# Substitutions in a minibinder against thioredoxin

Target, a thioredoxin from the Terrabacteria group: MVPVTDAELAAALDTGHLVLLDLWAPWCAPCRQVAPVLVSLANRYAGRVKVVKVDVDQNPRTATQFDARSIPTLVLLHRGTTVRTIVGAQPEPVLAGAIDAALASAH

Starting design, a minibinder of 77 residues: ERRVVVRDGDREIVVRRAEGLADRVMRRLEERGSRSPRYAAYIEIDGPADFAKIADSPEELRAYLEEVERRYPELLR

Here is the predicted structure of the unmutated complex.
């Protein structure tokens, strides 16, 4: 997983790959509970999905852009356009299913 | 074993009953002298919470807790 700042966000989203964006904070217990699942997904989908994370305390512009009033908020994006937003930690099969659906709809 | 956990900085308040949830949490924060600029609330139902709700003031926290009381009275009884 790659940490990304407000300043780096546009470049991180400027890719042909599907992007899974994790909006999180270090103090957030459910954010930390889902982190191993996101690491597993980053490995499973290497070469097809880019997994990035943004600390909402340090990056308020990104937090506002994606309305991160509950965290973790997981956003699937294709070419900078939101495909799916998932609020809250989810089991790996649920997140993998969302990724697979997004990949089927995107190029 | 349903409960609500409120984080105030590095400290937590745990409330297991929904009746008077907002009043009980706000009273405990006052007793501790809390002046946090930010709070998080977790609703734990059959395991760890799925998300933390962020409140940027005591007023936002109270409003969210009142919503929880209204939305889940039978689940937090």
């Amino acid at each position: 997983m790659v940490p990304v700042t407000d300043a780096e966000l546009a470049a991180a989203l400027d890719t042909g790959h599907l992007v899974l964006l994790d909006l999180w904070a270090p103090w957030c217990a459910p954010c930390r509970q889902v982190a191993p699942v996101l690491v597993s997904l980053a490995n499973r989908y290497a070469g097809r999905v880019k997994v990035v994370k943004v600390d909402v305390d340090q990056n308020p512009r990104t937090a506002t852009q994606f309305d991160a009033r509950s965290i973790p908020t997981l956003v699937l994006l294709h070419r900078g356009t939101t495909v799916r937003t998932i609020v809250g930690a989810q089991p790996e099969p649920v997140l993998a299913g969302a990724i697979d659906a997004a990949l089927a709809s995107a190029h | 074993e349903r409960r609500v956990v409120v984080r105030d900085g590095d400290r937590e308040i745990v409330v297991r009953r929904a009746e008077g949830l907002a009043d009980r949490v706000m009273r405990r924060l006052e007793e501790r002298g809390s002046r946090s600029p930010r709070y998080a609330a977790y609703i734990e139902i059959d395991g760890p919470a799925d998300f933390a709700k962020i409140a940027d003031s005591p007023e936002e926290l109270r409003a969210y807790l009142e919503e929880v009381e209204r939305r889940y009275p039978e689940l937090l009884r």

The site on the target takes in Trp27 and the following helix (Ala29, Pro30, Gln33), along with loops carrying Val56 and Asp57, Ala68 to Ile71, and Ala89. At the start, binder Asp50, Ala52 and Ile54 form backbone-to-backbone hydrogen bonds with target Ala89, Ile71 and Arg69, respectively. Binder Arg7, Ala40 and Ala52 lie against target Trp27. Salt bridges join binder Arg38 to target Asp57, and binder Asp56 and Glu60 to target Arg69.

All structures and effects described here come from computation, not from experiment. Each candidate is made from, and compared with, the best design so far, called the template.

## Around target Trp27 and Ser70

Candidate 1 changes binder Tyr42 to His, Ala49 to Leu, Phe51 to Ile and Ile54 to Trp. It underperforms the template in silico by a wide margin. In the template, Phe51 rests on target Ser70 and Ile54 on target Ile71, while Tyr42 and Ala49 graze the target helix. The candidate cannot be placed reliably on the target, so its contacts are unknown and no single substitution can be blamed.

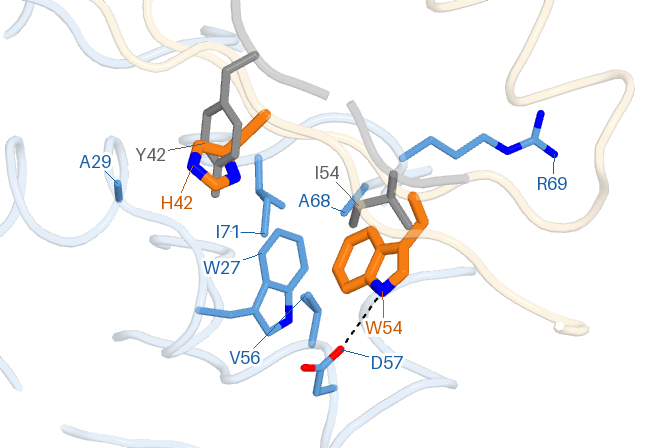
Binder Ile54 to Trp and Tyr42 to His, with old side chains gray, new ones orange, and target residues including Trp27, Ala29 and Ile71 blue. These views use one predicted model apiece and draw its polar contacts as dashes; the description keeps to bonds found in a majority of the models.

Candidate 2, with binder Ala40 to Val and Pro48 to Asp, strongly underperforms. Ala40 sets its methyl group against target Trp27, and Pro48 leans on target Gln33. No trustworthy complex emerges after the change. A branched valine may crowd the tryptophan ring, or the loop may suffer from trading a rigid proline for a charged residue.

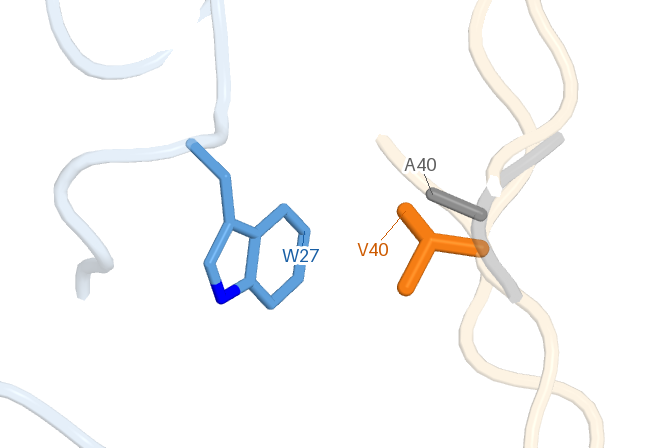
Binder Ala40 to Val beside target Trp27.

Candidate 3 takes binder Arg7 to Val, Lys53 to Leu and Asp56 to Gln, and it underperforms the template. Its placement is uncertain, leaving only the old contacts as a guide. Valine may be too short to reach target Trp27 as Arg7 does, and neutral glutamine cannot reproduce the salt bridge from Asp56 to target Arg69. Lys53 has only a light contact with target Arg69 and Ser70 to lose.

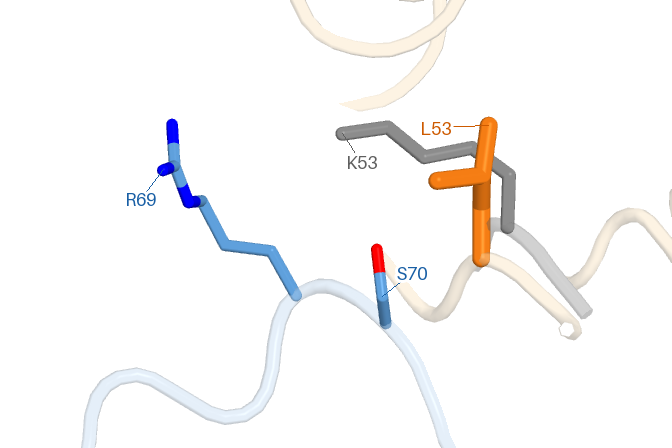
Binder Lys53 to Leu near target Arg69 and Ser70.

In candidate 4, binder Phe51 to Tyr and Asp56 to Tyr leave performance about level with the template. Tyr51 covers target Ser70 as phenylalanine does. Tyr56 gives up the salt bridge but lies along target Arg69 and hydrogen bonds to the backbone of target Ala68, while binder Arg38 gains a bond to the backbone of target Val56. The gains plausibly offset the lost charge pair. Neither substitution is carried forward.

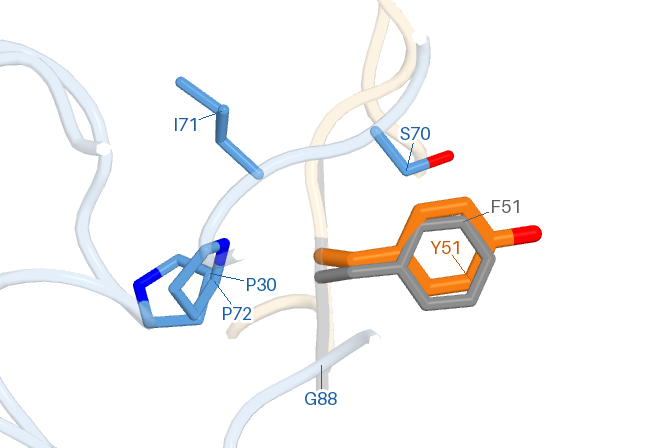
Binder Phe51 to Tyr among target Pro30, Ser70, Ile71, Pro72 and Gly88.

Candidate 5 combines binder Arg7 to Gln, Arg38 to Met and Lys53 to Arg. It underperforms heavily and yields no dependable bound structure. Methionine cannot maintain the salt bridge between Arg38 and target Asp57, and glutamine offers target Trp27 a shorter, uncharged partner. Either loss could matter, although the milder change at position 53 cannot be ruled out.

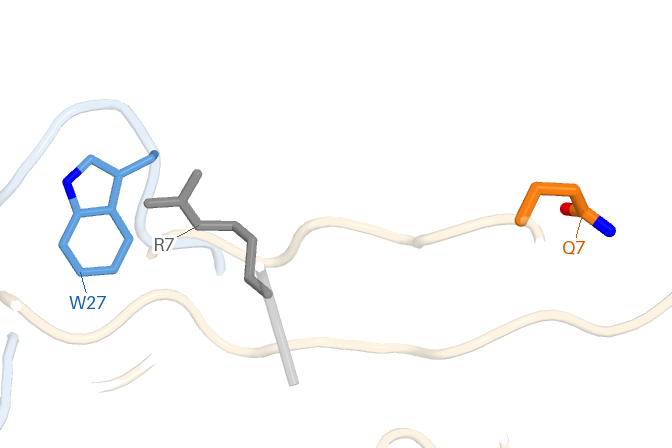
Binder Arg7 to Gln, overlaid on the template's pose next to target Trp27.

Candidate 6 changes binder Ala40 to Glu and Asp50 to Ser, and falls far below the template. How it would sit on the target is unresolved. Asp50 bonds to target Ala89 through its backbone, which serine could also do. Suspicion therefore leans toward position 40, where a long, charged side chain replaces a methyl group pressed against target Trp27.

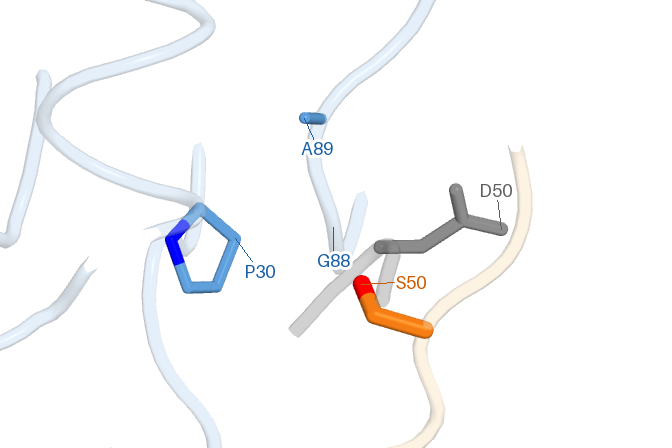
Binder Asp50 to Ser, overlaid on the template's pose near target Pro30, Gly88 and Ala89.

With binder Arg7 to Tyr and Arg38 to Gln, candidate 7 greatly underperforms. The substitutions remove both the arginine lying on target Trp27 and the one paired with target Asp57, and no reliable arrangement replaces the old one. A stiff tyrosine ring may fit the tryptophan less readily than a flexible arginine, but that effect cannot be separated from the lost salt bridge.

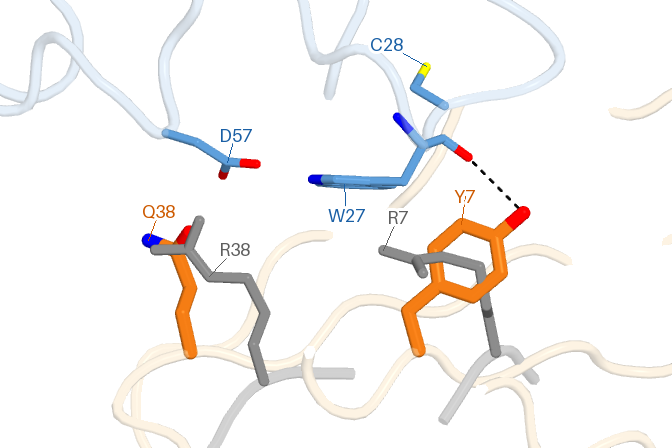
Binder Arg7 to Tyr and Arg38 to Gln with target Trp27, Cys28 and Asp57.

## The binder's fourth strand and the loop before it

Candidate 8 changes binder Pro48 to Arg and Ile54 to Tyr. It outperforms the template in silico by a wide margin, and both substitutions are carried forward. Where Ile54 rests on target Ile71, Tyr54 reaches target Trp27, Val56, Arg69 and Ile71, hydrogen bonds to target Asp57, and preserves the backbone pairing with target Arg69. Tyrosine seems well suited here, with a ring for the largely nonpolar surface and a hydroxyl for the acid at its edge.

Arg48 itself only brushes target Gln33, but binder Gly47 gains a backbone hydrogen bond to that residue, and binder Tyr42 and Ala49 settle onto target Ala29 and Pro30, respectively. The salt bridge from binder Arg38 to target Asp57 disappears. The contacts suggest that Tyr54 matters most, although the two substitutions are not tested separately.

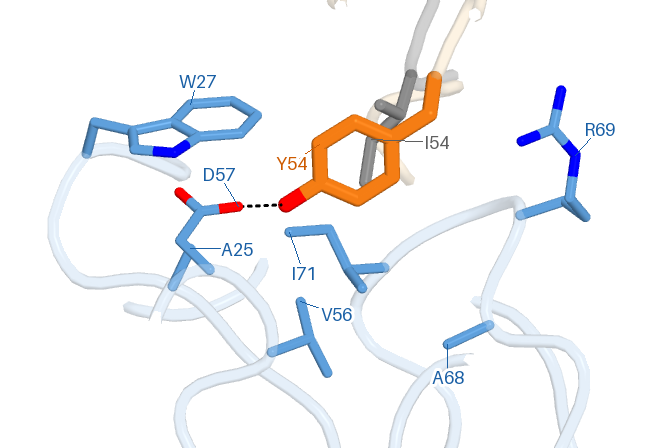
Binder Ile54 to Tyr among target Trp27, Val56, Asp57, Arg69 and Ile71.

Candidate 9 takes binder Arg27 to Asp, Arg48 to Glu, Asp50 to Ser and Tyr54 to Ile, and it underperforms severely. The broad contacts of Tyr54 vanish, as do those of binder Tyr42 with target Ala29 and binder Gly47 with target Gln33. Binder Arg38 regains its salt bridge to target Asp57, evidently without making up the difference. Ser50 keeps the backbone bond to target Ala89, and neither new acidic residue holds a contact. Losing the tyrosine is a likely contributor.

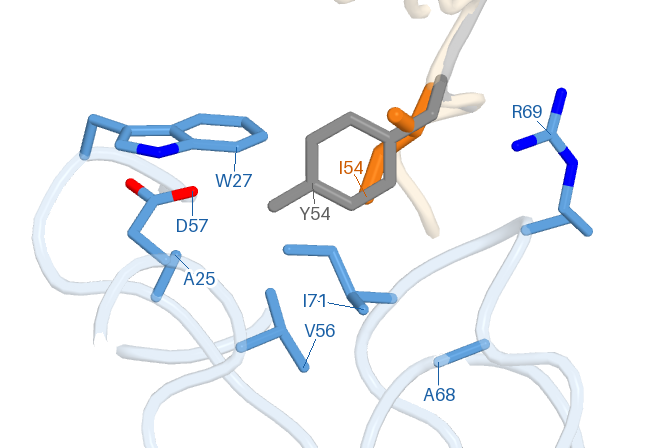
Binder Tyr54 to Ile with target Trp27, Val56, Asp57, Arg69 and Ile71.

Candidate 10 combines binder Pro37 to Arg, Ile43 to Pro, Asp50 to Tyr and Phe51 to Ala. It outperforms the template and replaces it, bringing all four substitutions along. Tyr50 loses the backbone bond to target Ala89 and only skims target Pro30. Ala51 exchanges the ring's contact with target Ser70 for faint ones with target Pro30, Ile71, Pro72, Val87 and Gly88. Positions 37 and 43 have no lasting contact before or after. Binder Tyr54 gains a further backbone hydrogen bond to target Arg69, so the loop may let the strand seat better, but the contacts explain the gain only partly.

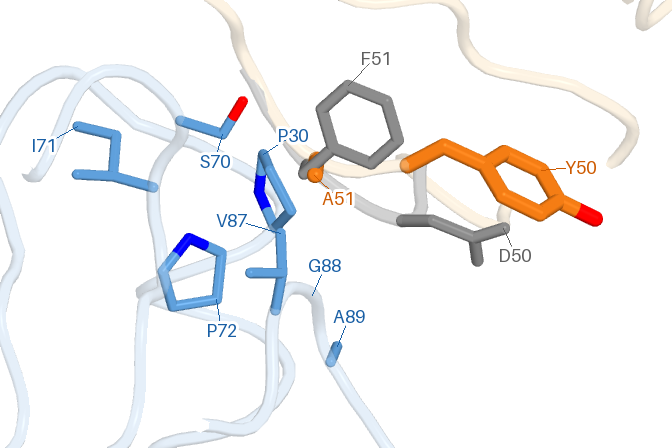
Binder Phe51 to Ala and Asp50 to Tyr near target Pro30, Ser70, Val87 and Ala89.

## The target surface from Trp27 to Gln33

In candidate 11, binder Arg7 to Asn and Tyr42 to Trp produce a design that underperforms by a large margin. The short Asn7 retains only a trace of arginine's contact with target Trp27. Trp42 meets target Trp27, Ala29 and Pro30, just as Tyr42 does in this template, so its extra bulk brings no new partner. Thinner coverage of target Trp27 may be responsible, as may a poorer fit of the larger ring.

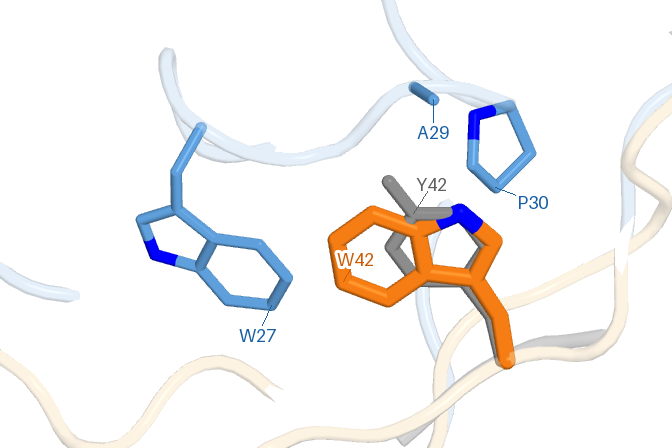
Binder Tyr42 to Trp against target Trp27, Ala29 and Pro30.

Candidate 12, with binder Tyr42 to Asn, Arg48 to Met and Asp56 to Tyr, strongly underperforms. No credible complex is obtained. Tyr56 removes a salt bridge to target Arg69 but is tolerated in candidate 4, on an earlier template, and Arg48 has only glancing contacts. This points tentatively to Asn42, which is probably too small and polar to replace a ring spanning target Trp27, Ala29 and Pro30.

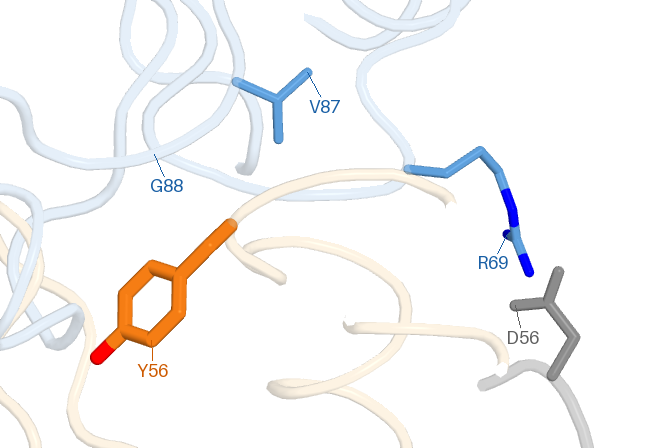
Binder Asp56 to Tyr, overlaid on the template's pose with target Arg69, Val87 and Gly88.

Candidate 13 changes binder Arg7 to Trp, Gly47 to Gln and Ala55 to Tyr. It lands far below the template. Trp7 still lies on target Trp27, Gln47 keeps the backbone bond to target Gln33, and Tyr55 loses only a marginal contact with target Arg69. These small differences do not explain the drop. One possibility is that the loop needs a backbone shape that glycine adopts most easily.

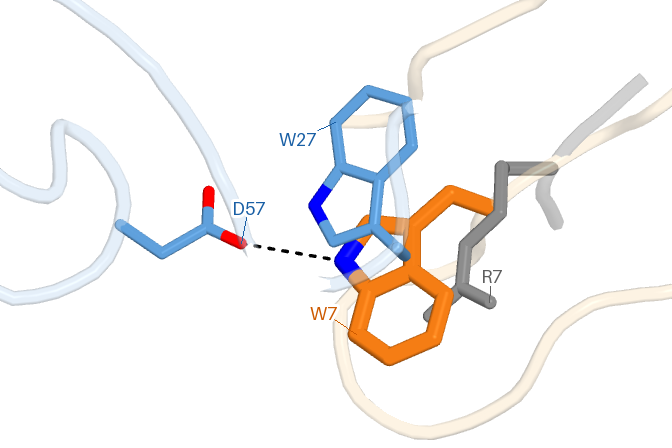
Binder Arg7 to Trp near target Trp27 and Asp57.

Candidate 14 takes binder Ala40 to Asp, Glu44 to Pro and Arg48 to Glu, and it underperforms heavily. Its position on the target is uncertain. Asp40 would bring a charge to the nonpolar contact with target Trp27. Glu44 and Arg48 both just reach target Gln33, so little direct contact is at stake there, but proline could distort the binder's third strand and the charge reversal could unsettle the loop.

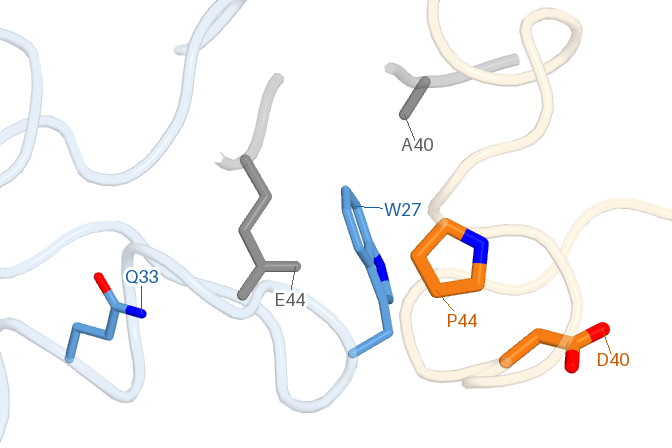
Binder Glu44 to Pro and Ala40 to Asp, overlaid on the template's pose with target Trp27 and Gln33.

With binder Arg7 to Ile and Tyr54 to Met, candidate 15 underperforms the template. Ile7 stays against target Trp27. Met54 retains contact with target Trp27, Val56 and Ile71 and the backbone pairing with target Arg69, but loses its other contacts with that arginine and the hydrogen bond to target Asp57. Binder Arg38 leaves the like-charged target Arg69 and pairs with target Asp57 again. A decline despite that relief suggests that methionine does only part of tyrosine's job, though Ile7 may share the cost.

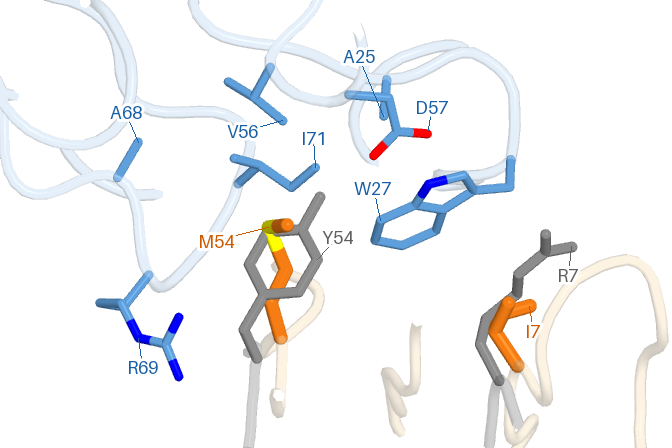
Binder Tyr54 to Met and Arg7 to Ile among target Trp27, Val56, Asp57, Arg69 and Ile71.

## The binder's framework and contact face

Candidate 16 changes binder Arg3 to Lys, Val15 to Ile and Glu19 to Pro. It outperforms the template in silico, and all three substitutions are kept. None of these positions holds a contact with the target before or after, so the interface offers no direct explanation. The first two are conservative changes in strands and the third could stiffen a loop, perhaps supporting the binder's own fold.

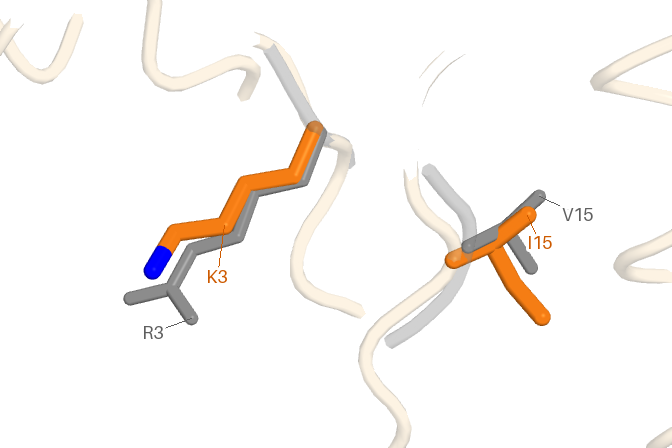
Binder Arg3 to Lys and Val15 to Ile, with no target residue near enough to be drawn.

Candidate 17 combines binder Arg7 to Thr, Ala40 to Pro, Ala51 to Phe and Tyr54 to Phe, and greatly underperforms. It has no dependable placement. Positions 7, 40 and 54 all border target Trp27 in the template, so much of that residue's surroundings changes at once. Phe54 also lacks the hydroxyl for target Asp57, Pro40 may disrupt its strand, and Phe51 restores bulk to the loop. Any of these could contribute.

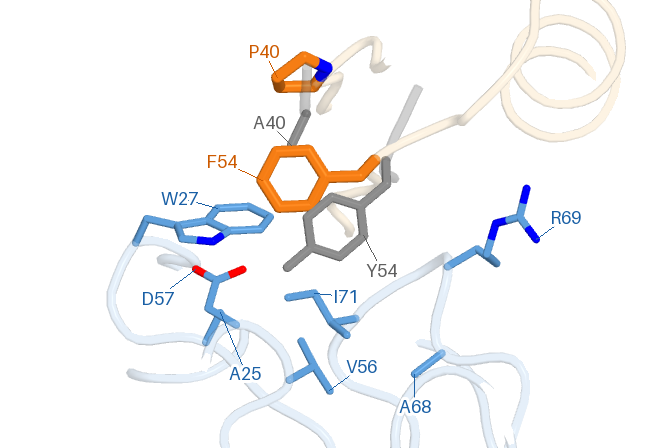
Binder Tyr54 to Phe and Ala40 to Pro with target Trp27, Val56, Asp57, Arg69 and Ile71.

Candidate 18 takes binder Arg48 to Met and Ala49 to Pro. It underperforms by a wide margin. Met48 remains at the fringe of target Gln33, and Pro49 lies against target Ala29, Pro30 and Gln33. However, the backbone hydrogen bonds to target Gln33 from binder positions 47 and 49 are gone. Proline has no backbone NH to donate and restricts the loop's shape, which may account for the loss.

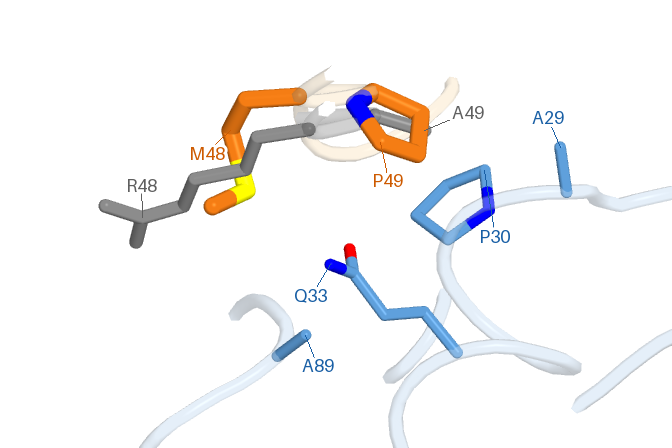
Binder Ala49 to Pro and Arg48 to Met beside target Ala29, Pro30, Gln33 and Ala89.

## The interface as a whole

The best design is candidate 16, which far outperforms the starting design in silico and has a confidently predicted interface. It carries Pro48 to Arg and Ile54 to Tyr from candidate 8; Pro37 to Arg, Ile43 to Pro, Asp50 to Tyr and Phe51 to Ala from candidate 10; and its own Arg3 to Lys, Val15 to Ile and Glu19 to Pro.

Final sequence: ERKVVVRDGDREIVIRRAPGLADRVMRRLEERGSRSRRYAAYPEIDGRAYAAKYADSPEELRAYLEEVERRYPELLR

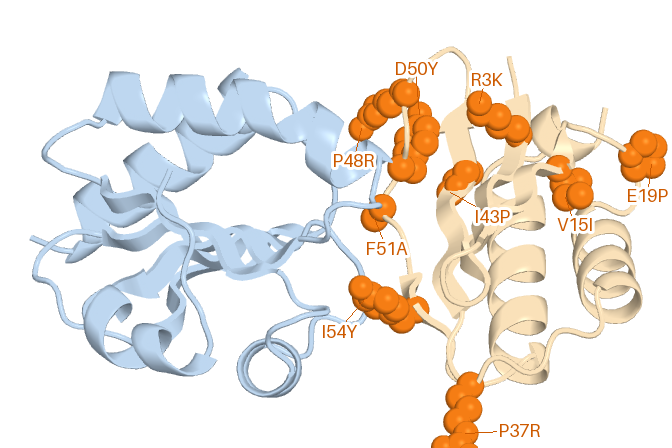
The final complex, with the target pale blue, the binder pale orange and side chains that differ from the start as orange spheres.

The predictions favor a binder whose backbone pairs with target Ile71 and Arg69 through positions 52 and 54. At 54 they favor tyrosine, which spans target Trp27, Val56 and Ile71 and hydrogen bonds to target Asp57. Around target Trp27 they prefer a long arginine at binder position 7, a small alanine at 40 and a tyrosine at 42 that also covers target Ala29 and Pro30. Binder Gly47 and Ala49 present their backbone to target Gln33, while the acidic Asp56 and Glu60 pair with target Arg69, although tyrosine at 56 is tolerated in one setting. The starting salt bridge to target Asp57, the backbone bond to target Ala89 and the ring at binder position 51 all appear dispensable.

The predictions weigh against larger, charged or proline residues at binder position 40, proline at 49, acids at 48, and replacements for Arg7, Tyr42 or Tyr54. Because every candidate changes several residues together, each of these preferences remains an inference.